A binder for this site on ribosome hibernation promoting factor faced a mixed chemical problem. It had to cover aliphatic and aromatic side chains displayed on β-strands while accommodating the charged groups and loop backbone around them. The structures and the direction of each binding change described here were computational predictions, with no confirmation by measurement.

Target sequence: MNIIVSGRHLDITPALRDYAESKVKKFEKYLSSISEALVTLSVEKYRHKAEVLLKANGVTIQAESVTGEIYASIDEVIEKLERQVKKHKEKLTSRRKENRPASLPSSSLSSEEETTPDIKIIKRNRFAMKPMTPEEAAMQMELLDKDFFVFRNAENGSINVIYKGGNGDFELIEPV

Starting sequence of the 72-residue minibinder: NNSRRMRRELLRERRRLRRRYVRIMRSFADRLNEAAEEGDEEEMENILRLMAARFERHREEMREIERLLRQQ

Modelled complex:
Amino acid sequence: MNIIVSGRHLDITPALRDYAESKVKKFEKYLSSISEALVTLSVEKYRHKAEVLLKANGVTIQAESVTGEIYASIDEVIEKLERQVKKHKEKLTSRRKENRPASLPSSSLSSEEETTPDIKIIKRNRFAMKPMTPEEAAMQMELLDKDFFVFRNAENGSINVIYKGGNGDFELIEPV
Amino acid sequence: NNSRRMRRELLRERRRLRRRYVRIMRSFADRLNEAAEEGDEEEMENILRLMAARFERHREEMREIERLLRQQ
């Protein structure tokens, strides 16, 4: 597993780096193959933010936490990730070809120009969203720790928005 | 009782803000689909940026309402 710890407006001491790395390494017990982990630590005044992004088997999992102290923020974000993984464990342990979040930037470059005149909208490929169901979008939203998510709905072919309401319910916004 | 009245008014405001947010986000979704049909990637990115900004405003409004509700 490749772990990258970076700071914004915060010096990453060896002790802080070791703490963050050690917490993230424990996730290998929950996910069979984590390839990359990006930890971003930042401070703005009294807000200490910890953000963690994990990549495993083509799935991206993300969480963030803000507290008054950076070590506490790391602890909280790890607890959030644990809950996300446990809640969605079945989906995370099975490999799915279309289980890529729309926000992933990887590998979109090589085929973006090719090709033939009958290429569908996919000829522009760089920003093509793979369709997913509202249920898959809700899972992606939780795995990425997002409060709203824009996706192409496989059930109607349109761009929809899903978000988590104040009561914890997921709400789907369809275009008219 | 003033506490009960304030709580009811806060709950009403919460519902109003949520309905406004849904209406605005539906309008953005319509504009995204129109931009996608036209292949206007620059407009799509602009709309997504505006949606993110509107969502952050909504979060701030809801946080304030929830804070006040906890005081009641």

The starting design, which served as the first running best, laid two helices across the site. Helix 1 lay against target I159, Y163, I173 and P175, and helix 2 against target F148, V150 and V161. Binder R18 and R59 formed salt bridges with target E171 and D147, respectively. All edits were made to the binder, and every residue numbered above 72 belongs to the target.

## Design 1

The predicted effect of D30Y, N33D and E41R on binding was detrimental. In helix 1, D30 and N33 had rested on target P175 and hydrogen-bonded to the backbone of V176 and I159, respectively. E41, in helix 2, had lain against F127. The variant could not be placed reliably on the target. Aspartate lacks the donor group of asparagine, so N33D may have cost a backbone bond, but the three edits could not be separated.

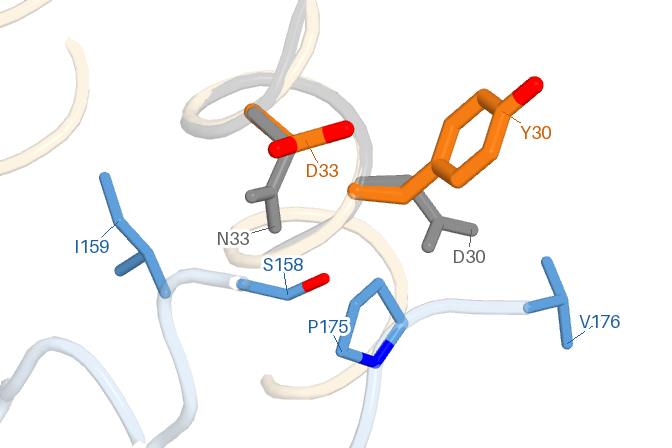
N33D and D30Y laid onto the earlier design's pose, with old side chains in gray, new ones in orange and target S158, I159, P175 and V176 in blue. Each close-up shows one of several predicted models, with close polar atoms joined by dashes; only those that persist from model to model count as bonds in the text.

## Design 2

A single edit was made, E45L, and the predicted outcome was a decline in binding. E45, in helix 2, had only grazed target F127. Leucine might have suited that aromatic ring, yet no dependable binding mode emerged. So faint an original contact did not explain the loss.

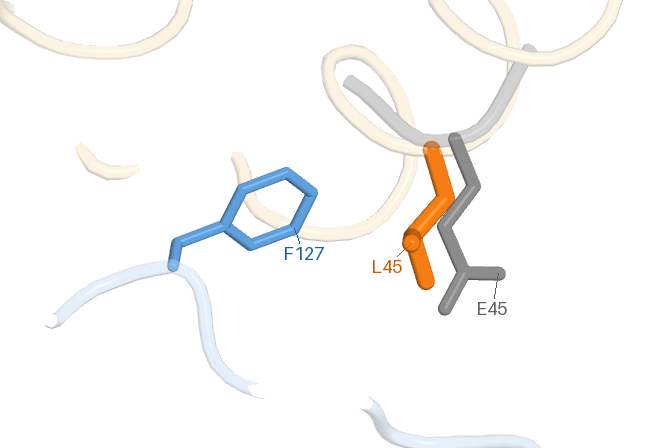
E45L beside target F127.

## Design 3

The computed verdict on D30E was essentially unchanged binding. The longer acid kept the contact with target P175 and the hydrogen bond to the V176 backbone, and also leaned against V176. This loop apparently had room for another methylene, though the edit was not retained.

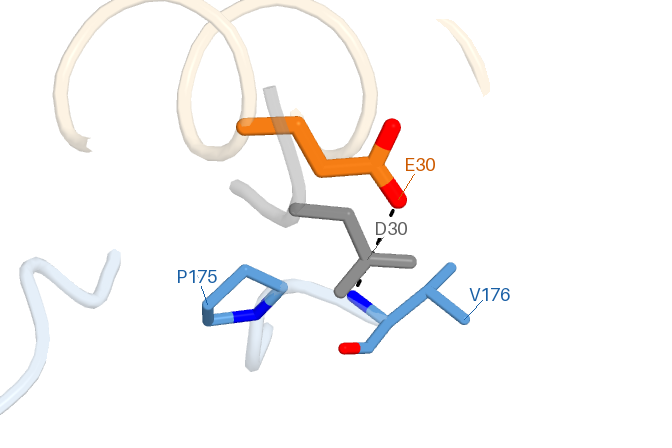
D30E with target P175 and V176.

## Design 4

With E41D present, the binder's hold on the target was predicted to stay about the same. The shorter side chain left target F127 and only brushed R126, while binder E56 came close to the like charge of target D147. The F127 contact therefore seemed dispensable, and the starting design remained the running best.

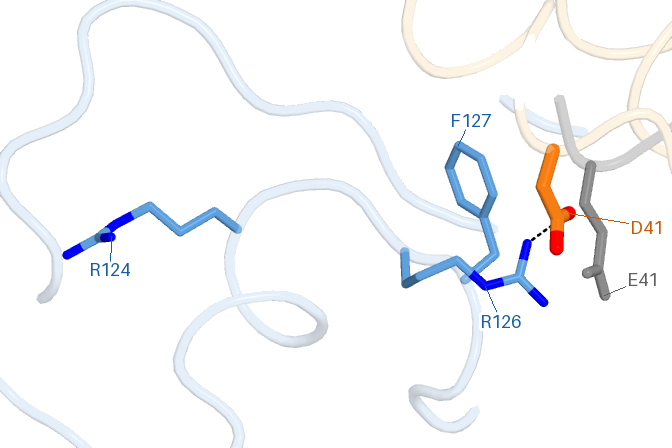
E41D near target R124, R126 and F127.

## Design 5

Relative to the running best, L32V made the predicted interaction weaker. L32, in helix 1, had nestled against target I159, whereas the variant had no well-defined position on the target. Valine is shorter and, being β-branched, less suited to a helix, so it may have both fallen short of I159 and unsettled the helix.

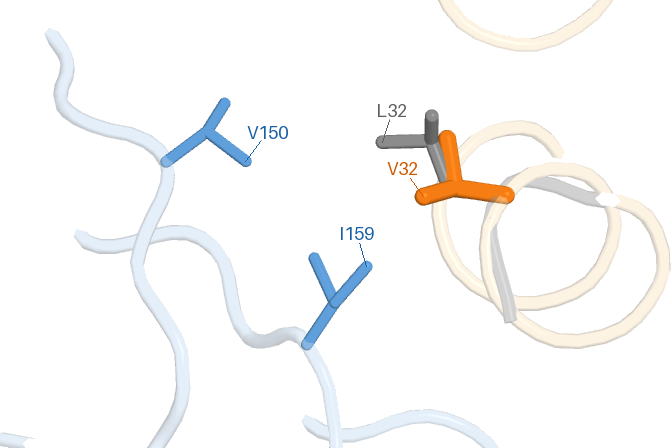
L32V laid onto the earlier design's pose, with target V150 and I159.

## Design 6

The effect of G39L and E45I on binding was predicted to be detrimental. G39, in the binder's loop, had made only glancing contact with target R124, as had E45 with F127. The new complex could not be modelled with confidence. Leucine may have restricted a turn that relied on glycine, but E45L alone had also fared poorly, so either edit could have contributed.

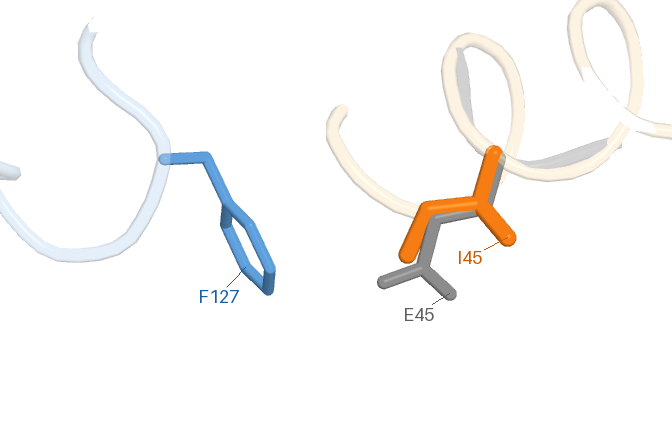
E45I laid onto the earlier design's pose, beside target F127.

## Design 7

Two edits were made, R18H and A52P, and the predicted outcome was an improvement in binding. In helix 1, H18 gave up the arginine's salt bridge to target E171 and lay lightly against E171 and Y163. In helix 2, P52 settled onto target F148, which alanine had scarcely reached. Proline usually strains a helix, but its ring can fit well against an aromatic face, and this may have offset the lost ion pair. Neither edit was tested alone, and both were carried into the new running best.

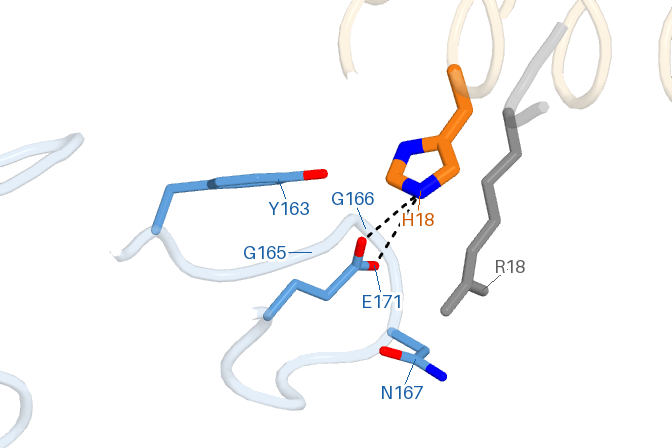
R18H with target Y163, G165, G166, N167 and E171.

## Design 8

The computed verdict on M25H and L32V was greatly reduced binding. In helix 1, M25 had been in light contact with target I173, and L32 had covered I159. No reliable pose was found for the variant. L32V had already been unfavorable in the starting design, and a polar imidazole facing nonpolar strand residues may have compounded the loss.

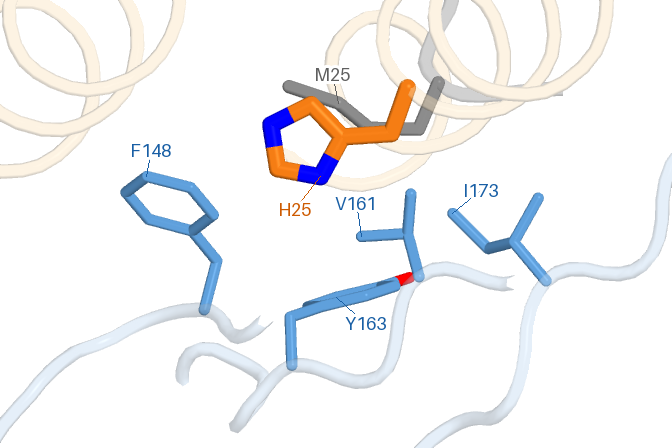
M25H among target F148, V161, Y163 and I173.

## Design 9

With E45M and R59Y present in helix 2, the binder's predicted hold on the target was about the same. M45 lay against target F127, where glutamate had no lasting contact, and Y59 rested on D147 in place of the salt bridge. Binder M25 and E41 gained contacts with V161 and F127, respectively, while binder F55 lost D147 and F148. These gains and losses may have cancelled, and neither edit was kept. The result also argued against a general intolerance of nonpolar residues at position 45.

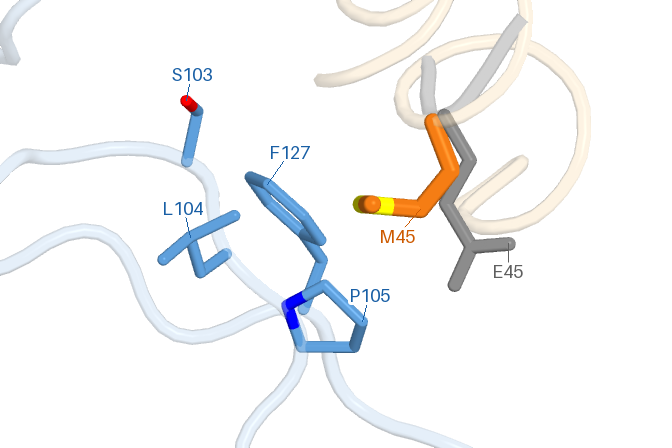
E45M with target S103, L104, P105 and F127, the old binder laid onto the new pose.

## Design 10

Relative to the running best, which now carried H18 and P52, E41D made the predicted interaction neither stronger nor weaker. E41 had no persistent partner in this background, whereas D41 met target F127 and binder E45 formed a salt bridge with R126. As in design 4, rearranging these peripheral contacts seemed to matter little, and the edit was dropped.

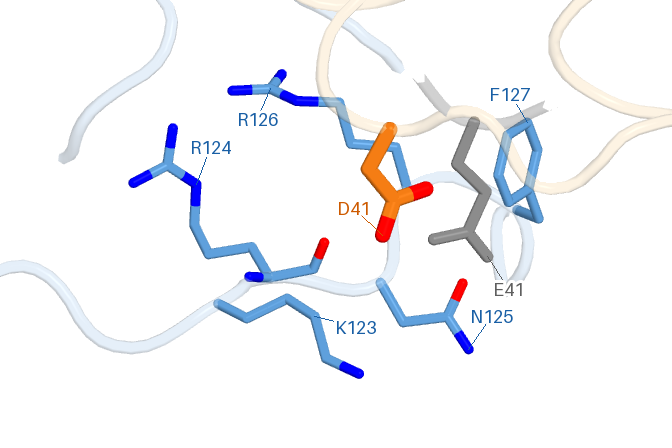
E41D beside target K123, R124, N125, R126 and F127.

## Design 11

The predicted effect of N33E and R59E on binding was strongly detrimental. N33 had hydrogen-bonded to the backbone of target I159 and sat against I159 and P175, while R59 had paired with D147. The variant's placement was uncertain. Glutamate at position 33 could not donate a hydrogen bond, and at position 59 it would have set one acid against another. Both were plausible causes, though neither was isolated.

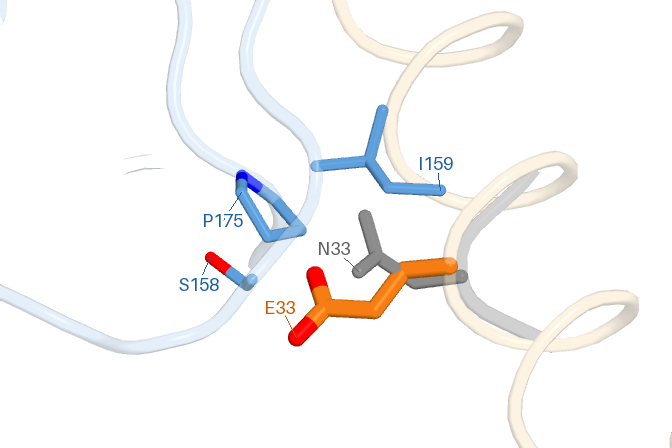
N33E laid onto the earlier design's pose, with target S158, I159 and P175.

## Design 12

One edit was made, E64R, and the predicted outcome was no appreciable change in binding. Neither side chain at this helix 2 position engaged the target consistently, which probably explained why a charge reversal was tolerated. The running best was unchanged.

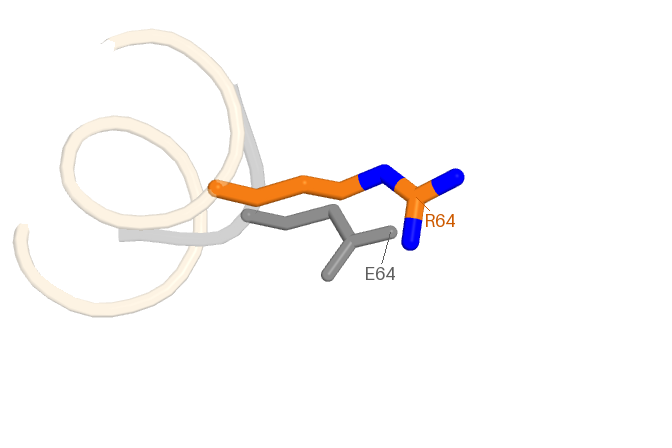
E64R, with no target residue close enough to be drawn.

## Design 13

The computed verdict on V22I, D30N and M51I was reduced binding. In helix 1, V22 had skimmed target Y163, E171 and I173, and D30 had rested on P175. In helix 2, M51 had spread across F148, V150 and V161. The variant yielded no trustworthy pose. A stiff, branched isoleucine may have fitted that patch less well than flexible methionine, but the other edits could also have been responsible.

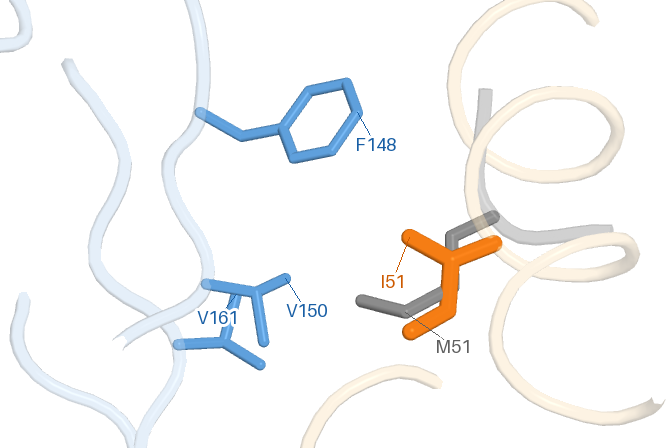
M51I with target F148, V150 and V161.

## Design 14

With A29L, D30Q and E41H present, the binder's hold on the target was predicted to tighten greatly. A29, in helix 1, had hardly reached the surface beneath it, whereas L29 fitted against target I159, N160, V161, I173, E174 and P175. Q30 stayed on P175 and added a hydrogen bond to its backbone, and H41 met N125. The pose shifted, bringing binder Y21 and V22 onto I173, while R26 left I173 and N33 left P175.

Filling a largely hydrophobic gap with leucine was the most plausible source of the gain, although no design isolated it. All three edits entered the running best.

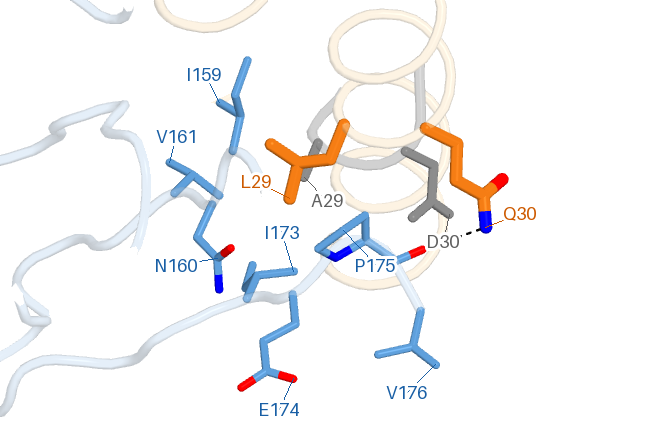
A29L and D30Q with target I159, N160, V161, I173, E174, P175 and V176.

## Design 15

Relative to the running best, R57Q left the predicted interaction about as strong as before. The pose shifted, but this helix 2 position had no stable target partner as either arginine or glutamine. Its charge appeared unimportant, and the edit was not kept.

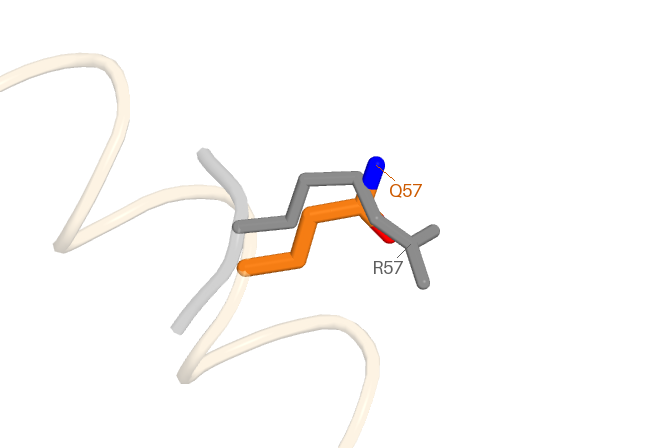
R57Q, with no target residue near enough to be shown.

## Design 16

The predicted effect of Y21F on binding was favorable. Y21, in helix 1, had lain against target Y163 and I173, and F21 kept only Y163. As the pose shifted, binder F55 gained V161 and lost D147, and M25 lost F148. Removing the hydroxyl may have spared the cost of burying a polar group, although the contacts alone did not account for the improvement. The edit joined the running best.

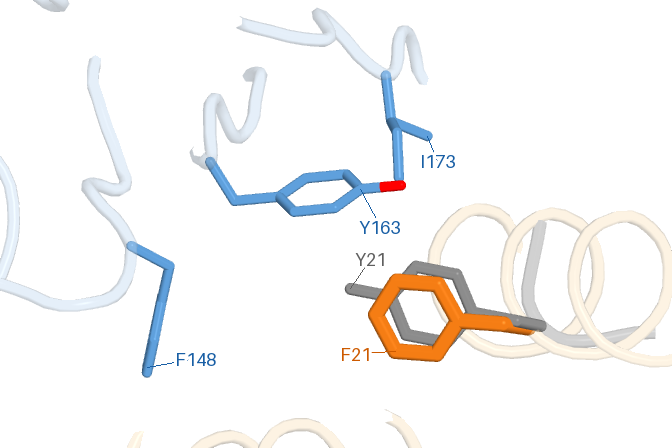
Y21F with target F148, Y163 and I173.

## Design 17

Two edits were made, Q30K and L48W, and the predicted outcome was a decline in binding. K30 lost the glutamine's hydrogen bond to the backbone of target P175 and retained only a faint contact there. In helix 2, W48 kept the leucine's contact with V150 and extended to R126, F127 and M129, while binder R26 gained V176. The broader footprint thus brought no net benefit. The lost hydrogen bond or the bulk of the indole may have been responsible, and neither edit was retained.

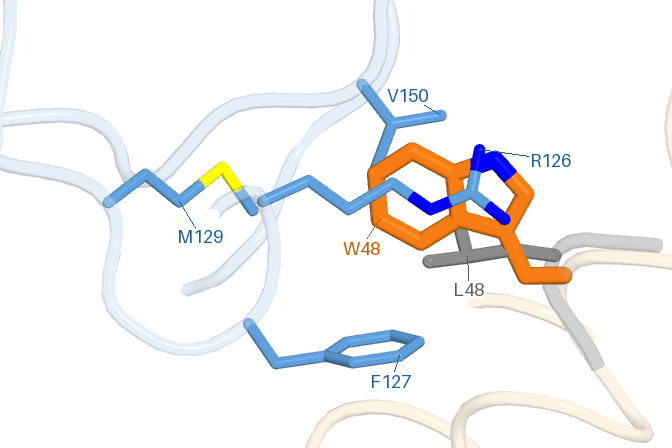
L48W with target R126, F127, M129 and V150.

## Overall best design

Design 16 was the overall best and was predicted to bind far better than the start, with a confidently modelled interface. It carried R18H, Y21F, A29L, D30Q, E41H and A52P.

Final sequence: NNSRRMRRELLRERRRLHRRFVRIMRSFLQRLNEAAEEGDHEEMENILRLMPARFERHREEMREIERLLRQQ

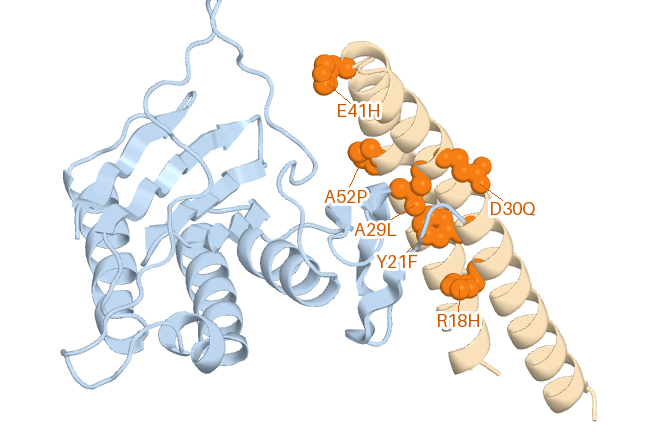
The whole final complex, with the target in pale blue, the binder in pale orange and the side chains that differ from the start as orange spheres.

The predictions favored close nonpolar coverage of the target's strands. On helix 1, this meant leucine at position 29 over I159, V161 and I173, leucine at 32 against I159, and phenylalanine rather than tyrosine at 21 against Y163, with V22 and M25 covering I173. On helix 2, L48, M51, P52 and F55 together covered F148, V150, V161 and Y163. Support for L32 and F21 came from single edits, whereas L29 and P52 improved the prediction only in combination with others.

Around this core, the favored design placed polar side chains at specific partners. Binder N33 and Q30 hydrogen-bonded to the backbone of target I159 and P175, H18 hydrogen-bonded to E171, and R59 paired with D147. Positions 57 and 64 tolerated changes of charge, and added contacts around target R126 and F127 brought no evident gain.

The predictions argued against shortening L32 to valine and against leucine at position 45. With less certainty, because these edits came in groups, they also disfavored an acid at 33 or 59, histidine at 25, isoleucine at 51, and lysine at 30 paired with tryptophan at 48.